# Side-chain edits at a nanobody interface with a DUF4286 family protein

The binder covers a mostly helical surface on a DUF4286 family protein from Ignavibacteriota, where hydrophobic side chains lie among charged and polar ones. It is a nanobody (VHH) of 118 residues. All structures and outcomes described here are computed predictions, and none has been measured.

Target sequence: MIRYNVSVSVPQDLVGEWESWMREKHIADVVATGKFISAQLWRVLEPESADSVQFSVEYTAENLAEYEEYRAKYAPALQADHTTIFGTRVTASRRVLSEIQQW

Starting binder sequence: QVQLQESGGGLVQAGGSLRLSCAASGTIDSNWILGWYRQAPGKERELVAGILSERLTNYADSVKSRFTISRDNAKNTVYLQMNSLKPEDTAVYYCAARNLGRGFKPYWGQGTQVTVSS

Here is the predicted structure of the unmutated complex.
Amino acid sequence: MIRYNVSVSVPQDLVGEWESWMREKHIADVVATGKFISAQLWRVLEPESADSVQFSVEYTAENLAEYEEYRAKYAPALQADHTTIFGTRVTASRRVLSEIQQW
Amino acid sequence: QVQLQESGGGLVQAGGSLRLSCAASGTIDSNWILGWYRQAPGKERELVAGILSERLTNYADSVKSRFTISRDNAKNTVYLQMNSLKPEDTAVYYCAARNLGRGFKPYWGQGTQVTVSS
């Protein structure tokens, strides 16, 4: 299993609208590519930030080839959707993880 | 499928104003992200302003407070009000649209030239 993690920092005044758009539109569009078998949206409780709220968006791909096809074919348009609406006020960083073991 | 047509470009003196319009050939509604991009000679195309709703707008830092994006869904039109124009705003301006949940390709207009003289 491959985990695609998007860590997002959202200014307080945008949290409500960002969260609603993610829940109602954007995450569904990412899943609709067929490259991920599941998605989860998490609010980060620790550490806290004074000016922003941190979120973790976790997508699960069956294997690395599915993630690589997502990155090549779909990610540019879907990331542009987010940037067009939120610009640089909402920042994101990304990791791709391979599962070693589950307990 | 939607076609986009920009209008309102032209030559203007520094400090002046222009209003760009972009008419869509079909219905645009709340599922549409709309934006204005520009490309100056020798530079990459850059996002100028984006809009999903009246409450969700975004502007490039270089145009913030001077430019205003708006949309009129009843007229299938997006606007860019450009005030306090500077020579560095000279570029071809493109309208762009994205229908959320309906494929992954953006729609682009043909572009309109804006030239700001000193």

Residues are numbered sequentially along each chain, without an antibody numbering scheme. In the starting model, the binder's CDR2 loop lies against target Glu17, Ile85 and Phe86, while CDR3 meets target Thr33, Tyr74, Leu78 and Asp81. CDR1 reaches target Lys25, Asp81, Thr84 and Ile85, and the binder's framework residues Tyr37 and Leu47 also contact Thr84.

All edits are to the binder. Each trial is built on and compared with the baseline, the best design up to that point.

## Trial 1. L52V+R55K+N58L

All three positions are in CDR2. Leu52 rests on target Ile85, and Arg55 forms a salt bridge with target Glu17. Asn58 hydrogen-bonds to the target backbone at Thr83 and Thr84 and lies against Ile85 and Phe86.

The predicted verdict on L52V+R55K+N58L is greatly reduced binding, and the starting design remains the baseline. The variant cannot be placed reliably on the target. Leucine lacks the amide that lets Asn58 hydrogen-bond, a plausible cost, but the effects of the three edits cannot be separated.

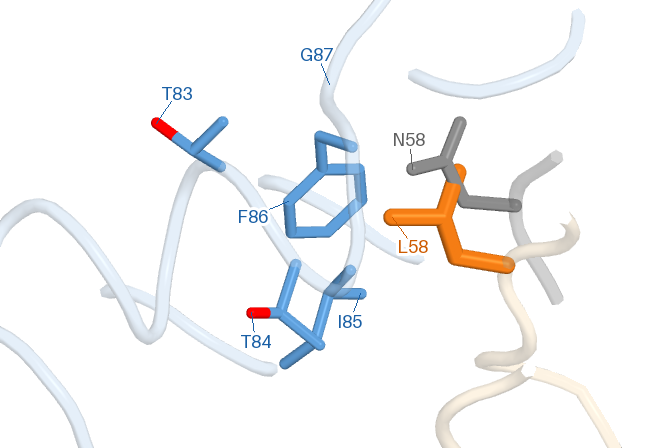
N58L near target Thr83 to Gly87, with the old side chain in gray, the new one in orange and target residues in blue. Each close-up shows one of several predicted models, with close polar atoms joined by dashes; the text goes by what most predictions agree on, which may be fewer bonds.

## Trial 2. L52F

Leu52 of CDR2, in contact with target Ile85, becomes phenylalanine. Computationally, the binder carrying L52F binds more favorably than the baseline, and the edit is carried forward.

Phe52 keeps the Ile85 contact and also reaches target Trp21 and Lys25, while binder Leu100 gains contact with Lys25. The larger ring probably spans a nonpolar patch, including the hydrocarbon part of the lysine, that leucine covers only partly.

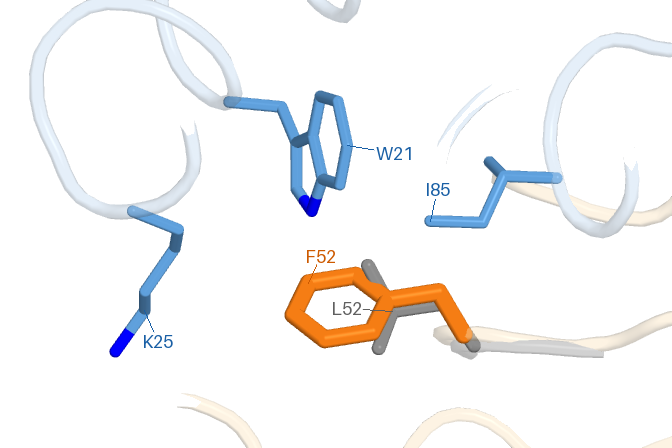
L52F with target Trp21, Lys25 and Ile85.

## Trial 3. I33Q

Ile33 of CDR1 sits against target Asp81, Thr84 and Ile85. Per the model, I33Q probably impairs recognition of the target severely, and the baseline stands.

No dependable pose emerges, so the contacts of Gln33 are unknown. A flexible polar side chain may be a poor substitute for a compact, branched hydrocarbon pressed against a helix.

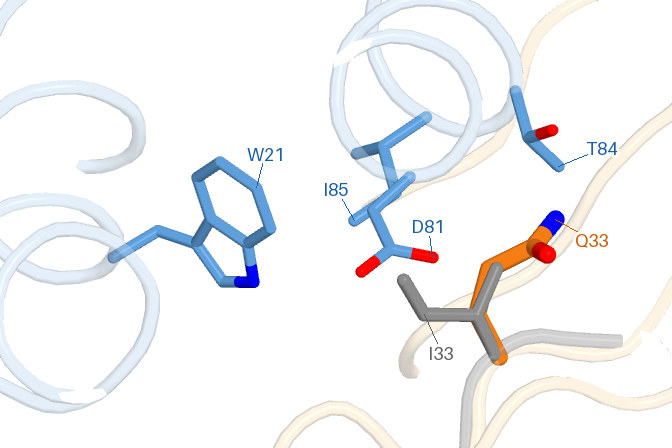
I33Q, with the variant laid onto the earlier design's pose, near target Trp21, Asp81, Thr84 and Ile85.

## Trial 4. G101N

Gly101 of CDR3 hydrogen-bonds through its backbone to target Asp29. The predicted binding outlook for G101N is negative, and glycine stays.

Asn101 makes no lasting contact with the target, and binder Leu100 loses target Trp21. Glycine allows backbone conformations that other residues disfavor, so adding a side chain may reshape this part of the loop.

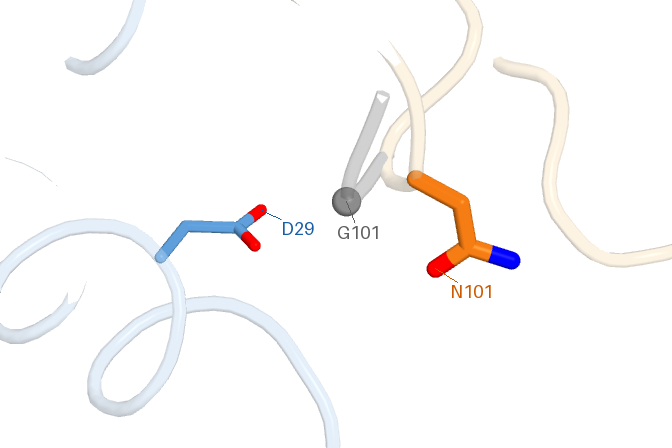
G101N with target Asp29.

## Trial 5. L56F

Leu56 of CDR2 nestles against target Glu17, Ile85 and Phe86. The computed verdict on L56F is sharply reduced binding, and the edit is dropped.

The model finds no trustworthy arrangement of the complex. Because phenylalanine is also hydrophobic, the difficulty is more likely its size or flat shape.

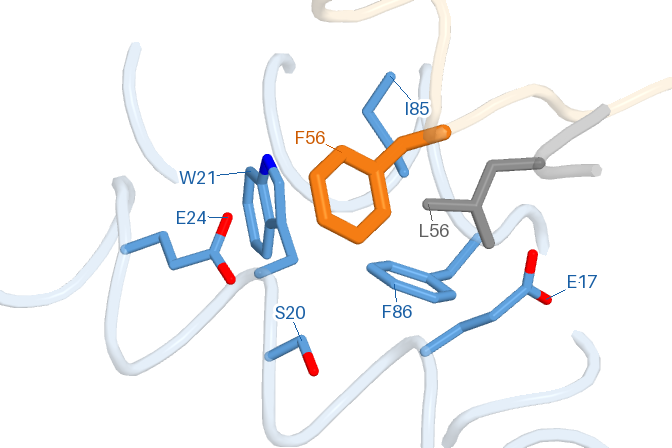
L56F among target residues including Glu17, Trp21, Ile85 and Phe86.

## Trial 6. L56W

The same Leu56, touching target Glu17, Ile85 and Phe86, now becomes tryptophan. Computationally, this binder binds far less favorably than the baseline, which is retained.

Again the pose is uncertain. Together, the two aromatic substitutions suggest a site that accommodates leucine but has little room for a rigid ring.

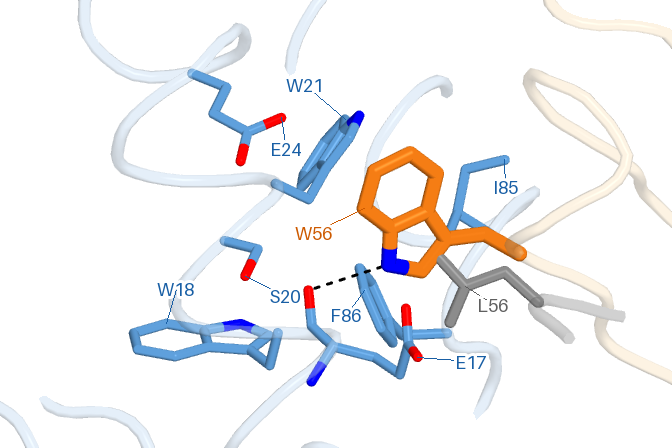
L56W among target residues including Glu17, Trp18, Trp21, Ile85 and Phe86.

## Trial 7. F104E

Phe104 of CDR3 lies against target Thr33, Tyr74 and Leu78. Per the model, F104E probably weakens recognition greatly, so it is not kept.

Glu104 has no persistent partner on the target, although binder Leu100 picks up a contact with target Asp81. The likely cost is the loss of ring packing on a largely nonpolar patch, where a carboxylate would gain little in return for shedding water.

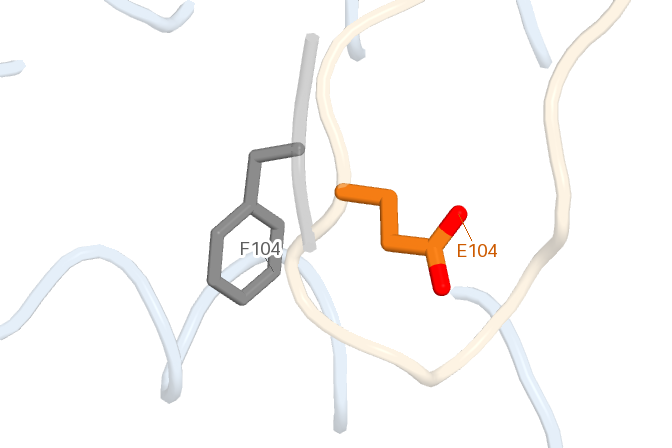
F104E, with the old binder laid onto the new pose and no target residue close enough to be drawn.

## Trial 8. R55L

Arg55 of CDR2 pairs with the carboxylate of target Glu17. The modelled binding outlook for R55L is strongly negative, and arginine stays.

The variant has no reliable placement. Leucine cannot form a salt bridge, which suggests that this charge pair helps to locate CDR2 on the target.

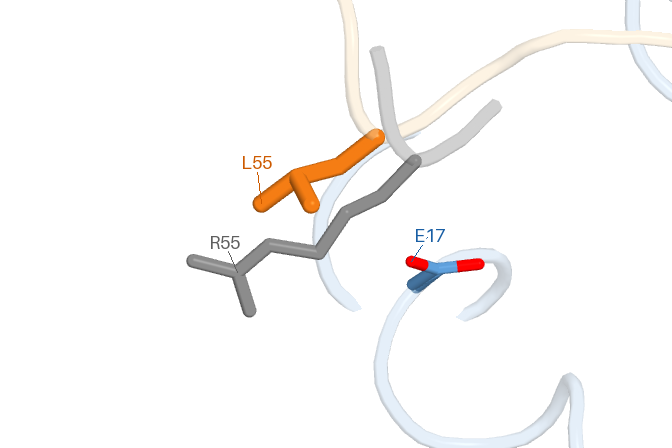
R55L with target Glu17.

## Trial 9. K105E

Lys105 of CDR3 has no consistent contact with the target, and the edit reverses its charge. The predicted verdict on K105E is reduced binding, leaving the baseline unchanged.

Glu105 likewise finds no partner, while binder Leu100 loses target Trp21. Direct contacts at position 105 do not explain the result. A change in loop shape or longer-range repulsion from the target's acidic residues is possible.

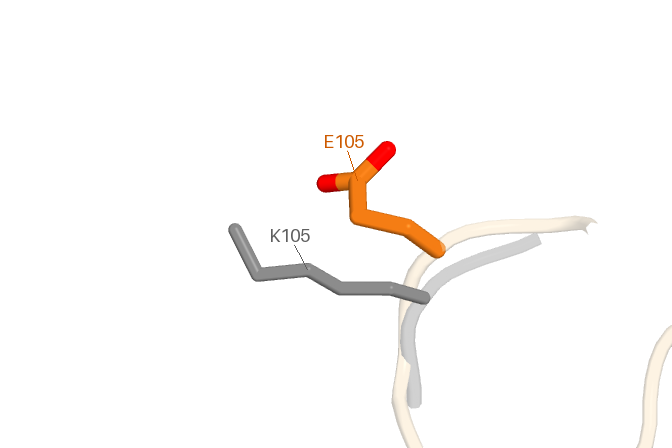
K105E, with no target residue near enough to be drawn.

## Trial 10. N31W

Asn31 of CDR1 hydrogen-bonds to target Lys25. Computationally, the binder carrying N31W binds much less favorably than the baseline and is set aside.

Trp31 rests on target Glu24 and Lys25, and the CDR3 contacts rearrange. Binder Arg98 gains a hydrogen bond to the backbone of target Ala77 but stops packing against Asp81. Binder Asn99 hydrogen-bonds to target Lys25, and binder Leu100 trades target Trp21 and Lys25 for Ala77. The new contacts apparently do not repay the disturbance that comes with the bulky ring.

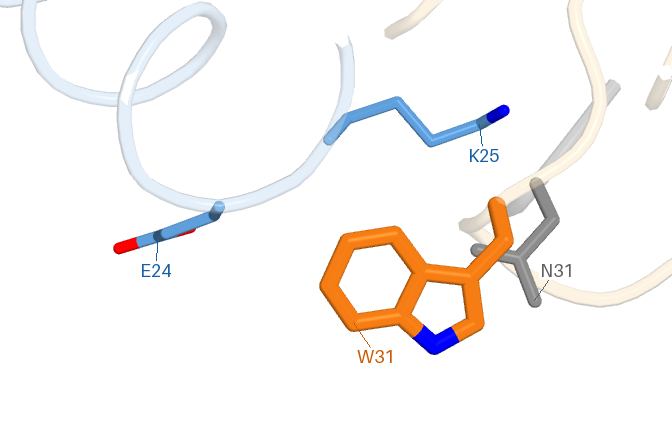
N31W with target Glu24 and Lys25.

## Trial 11. L34K+R98H+L100D

Leu34 of CDR1 only grazes target Thr84. In CDR3, Arg98 lies against target Asp81 and forms a salt bridge with it, while Leu100 touches target Trp21 and Lys25. Per the model, the combination probably impairs recognition severely, and none of it is kept.

The pose shifts. Lys34 still grazes Thr84, His98 touches target Ala77 and hydrogen-bonds to Asp81, and Asp100 has no stable contact. Binder Asn31 loses its bond to target Lys25, and binder Phe104 loses target Thr33 and Tyr74. Removing a positive charge from CDR3 and adding a negative one may suit the nearby target aspartates poorly, though no single edit can be blamed.

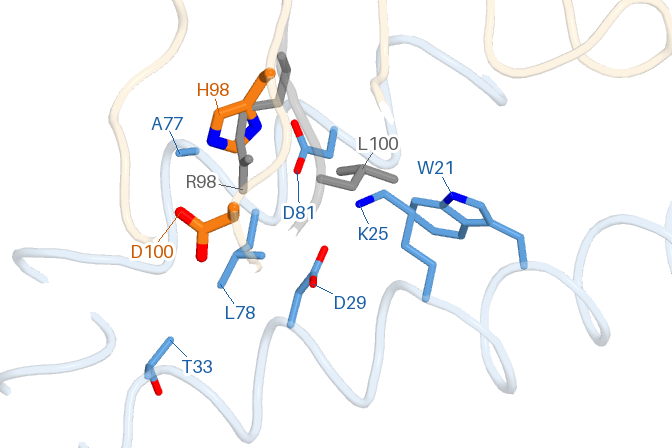
R98H+L100D with target residues including Trp21, Lys25, Asp29, Ala77 and Asp81.

## Trial 12. P106W

Pro106 of CDR3 makes no sustained contact with the target. The predicted binding outlook for P106W is positive, and it joins L52F in the baseline.

Trp106 lies across target Ala77, Ala80 and Thr84 and hydrogen-bonds to Asp81 and the Ala77 backbone. Binder Arg98 also gains a salt bridge with target Asp29. The small alanines probably leave room for a broad ring on the helix surface, and replacing proline frees a backbone NH, which may also help.

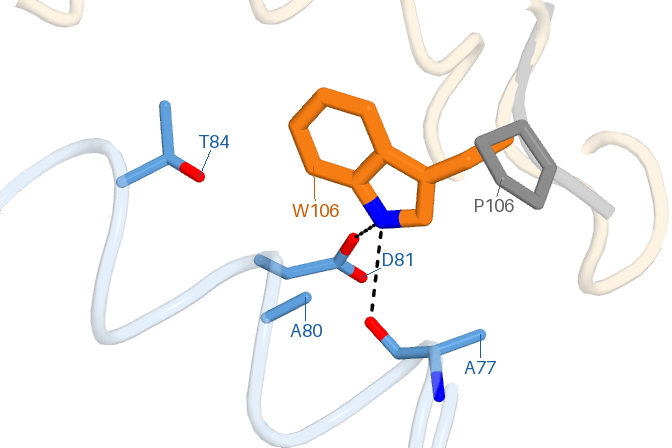
P106W with target Ala77, Ala80, Asp81 and Thr84.

## Trial 13. L34F+L100I+F104Y

In this baseline, Leu34 of CDR1 brushes target Thr84. In CDR3, Leu100 touches target Lys25 and Asp81, and Phe104 sits against target Ala32, Thr33, Tyr74 and Leu78. Computationally, the triple variant binds more favorably than the baseline, and all three edits are carried forward.

Phe34 remains marginal at Thr84, and Ile100 rests on target Asp29. Tyr104 packs against target Asp29, Thr33, Tyr74 and Leu78, with hydrogen bonds to the Asp29 side chain and the backbone of Asp29 and Thr33. Binder Leu47 and Asn58 lose their contacts with target Thr83, and binder Gly101 loses its backbone bond to Asp29. Tyrosine plausibly helps by adding a hydroxyl while keeping the ring, but its share is not isolated.

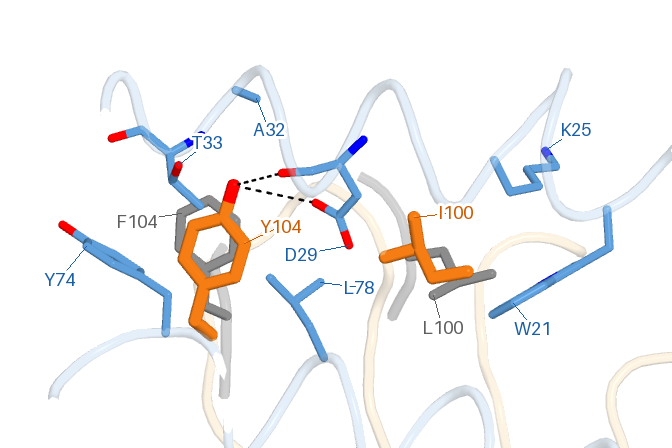
L100I+F104Y with target residues including Lys25, Asp29, Thr33, Tyr74 and Leu78.

## Trial 14. G101E

Gly101 of CDR3 now makes only glancing contact with target Asp29. Per the model, G101E probably impairs recognition, and the baseline holds.

Glu101 does not engage the target steadily. Binder Ile100 moves from target Asp29 to Lys25, binder Tyr104 no longer packs against Asp29, and binder Asn31 loses its bond to Lys25. Repulsion from Asp29 may contribute, but neutral asparagine is also disfavored here, so a conformational preference for glycine fits both results better.

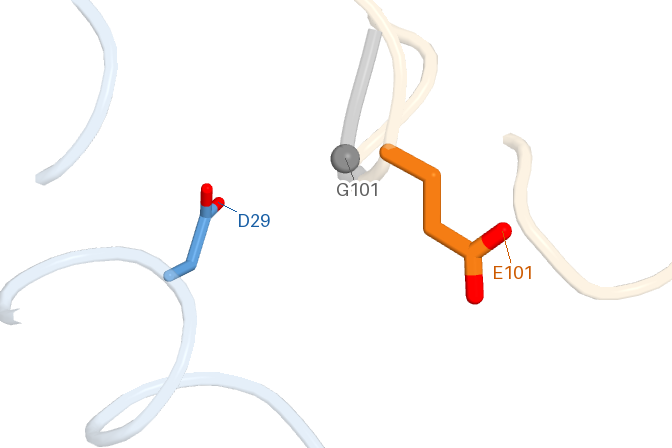
G101E with target Asp29.

## Trial 15. G50L

Gly50 of CDR2 lies just within reach of target Thr84. The computed binding outlook for G50L is strongly negative, and the edit is discarded.

The model cannot settle on a pose. Glycine may matter here for the space it leaves, with a leucine side chain crowding either the target helix or neighboring binder residues.

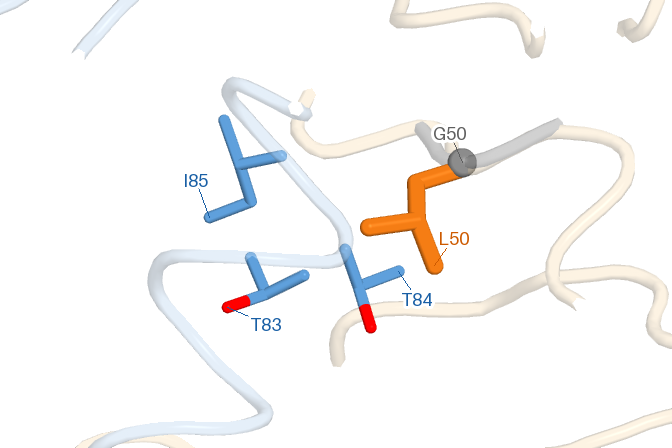
G50L, with the variant laid onto the earlier design's pose, near target Thr83, Thr84 and Ile85.

## Trial 16. Y104R

Tyr104 of CDR3 contacts target Asp29, Thr33, Tyr74 and Leu78 and hydrogen-bonds to Asp29 and Thr33. The predicted verdict on Y104R is greatly reduced binding, so tyrosine stays.

Arg104 keeps only the Tyr74 contact and brings its positive charge close to target Lys73. Repulsion probably adds to the loss of packing and hydrogen bonds. With glutamate also disfavored, the site appears to prefer an uncharged aromatic side chain.

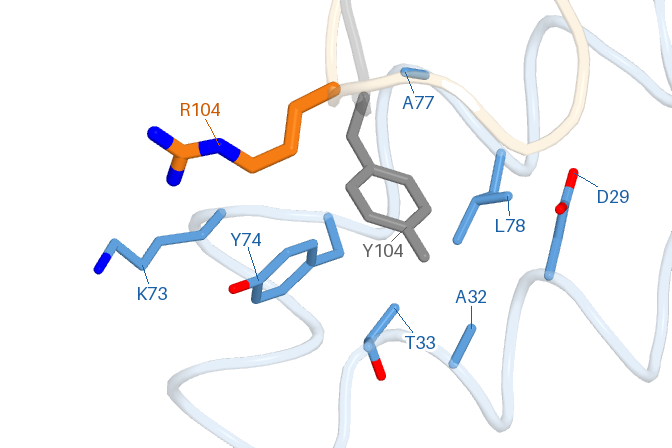
Y104R with target residues including Asp29, Thr33, Lys73, Tyr74 and Leu78.

## Trial 17. G50P

Gly50 of CDR2, in slight contact with target Thr84, becomes proline. Computationally, this binder binds far less favorably than the baseline, which is retained.

No reliable pose is available to inspect. Proline adds bulk, restricts the backbone and removes its NH. Like leucine, it may fill space that needs to remain open for the target helix to approach.

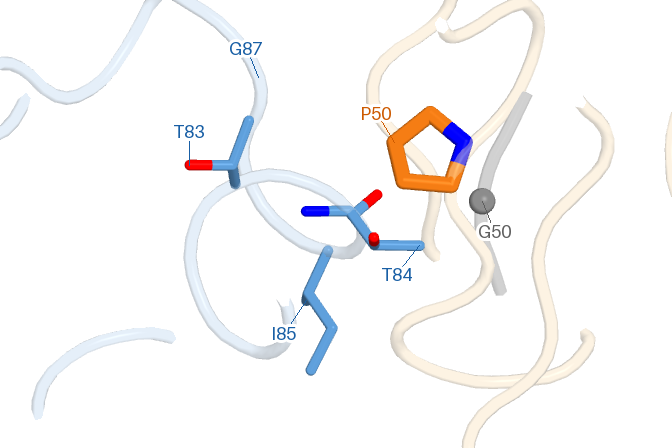
G50P, with the variant laid onto the earlier design's pose, near target Thr83, Thr84, Ile85 and Gly87.

## The final design and what the target favors

The best design is the one from trial 13, carrying L34F+L52F+L100I+F104Y+P106W. It is predicted to bind far better than the starting design, and its interface is modelled with confidence.

Final binder sequence: QVQLQESGGGLVQAGGSLRLSCAASGTIDSNWIFGWYRQAPGKERELVAGIFSERLTNYADSVKSRFTISRDNAKNTVYLQMNSLKPEDTAVYYCAARNIGRGYKWYWGQGTQVTVSS

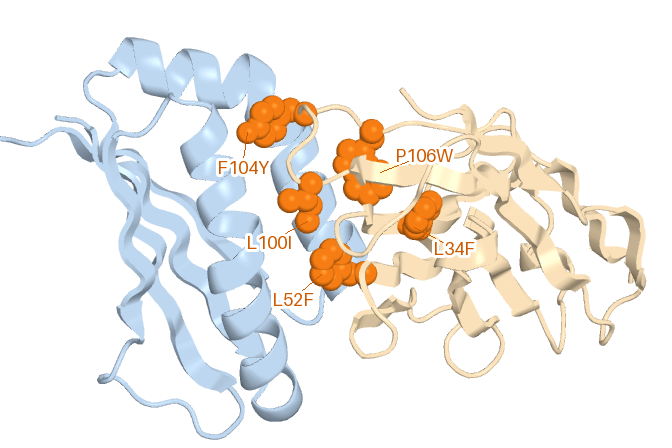
The whole final complex, with the target in pale blue, the binder in pale orange and the side chains that differ from the start as orange spheres.

The predictions favor aromatic side chains at three binder positions. Phe52 covers target Trp21, Lys25 and Ile85, and Trp106 lies along the target helix from Ala77 to Thr84. Position 104 favors a ring against target Thr33, Tyr74 and Leu78, where tyrosine also offers hydrogen bonds to Asp29 and Thr33. Tyr104, Phe34 and Ile100 are supported only as a set.

Around target Ile85, the model prefers the binder's aliphatic Ile33 and Leu56 to the replacements tried. It also favors keeping the binder's positive charges opposite target carboxylates, with Arg55 facing Glu17 and, on less direct evidence, Arg98 facing Asp29 and Asp81. Binder Asn31 hydrogen-bonds to target Lys25, while binder Tyr37, Leu47 and Asn58 hold target Thr84.

The predictions argue against large rings at binder positions 31 and 56, a polar amide at 33, either charge at 104, glutamate at 105, and replacing Gly50 or Gly101. Overall, they favor added bulk where it reaches more of the target surface while leaving the salt bridges and close aliphatic packing in place.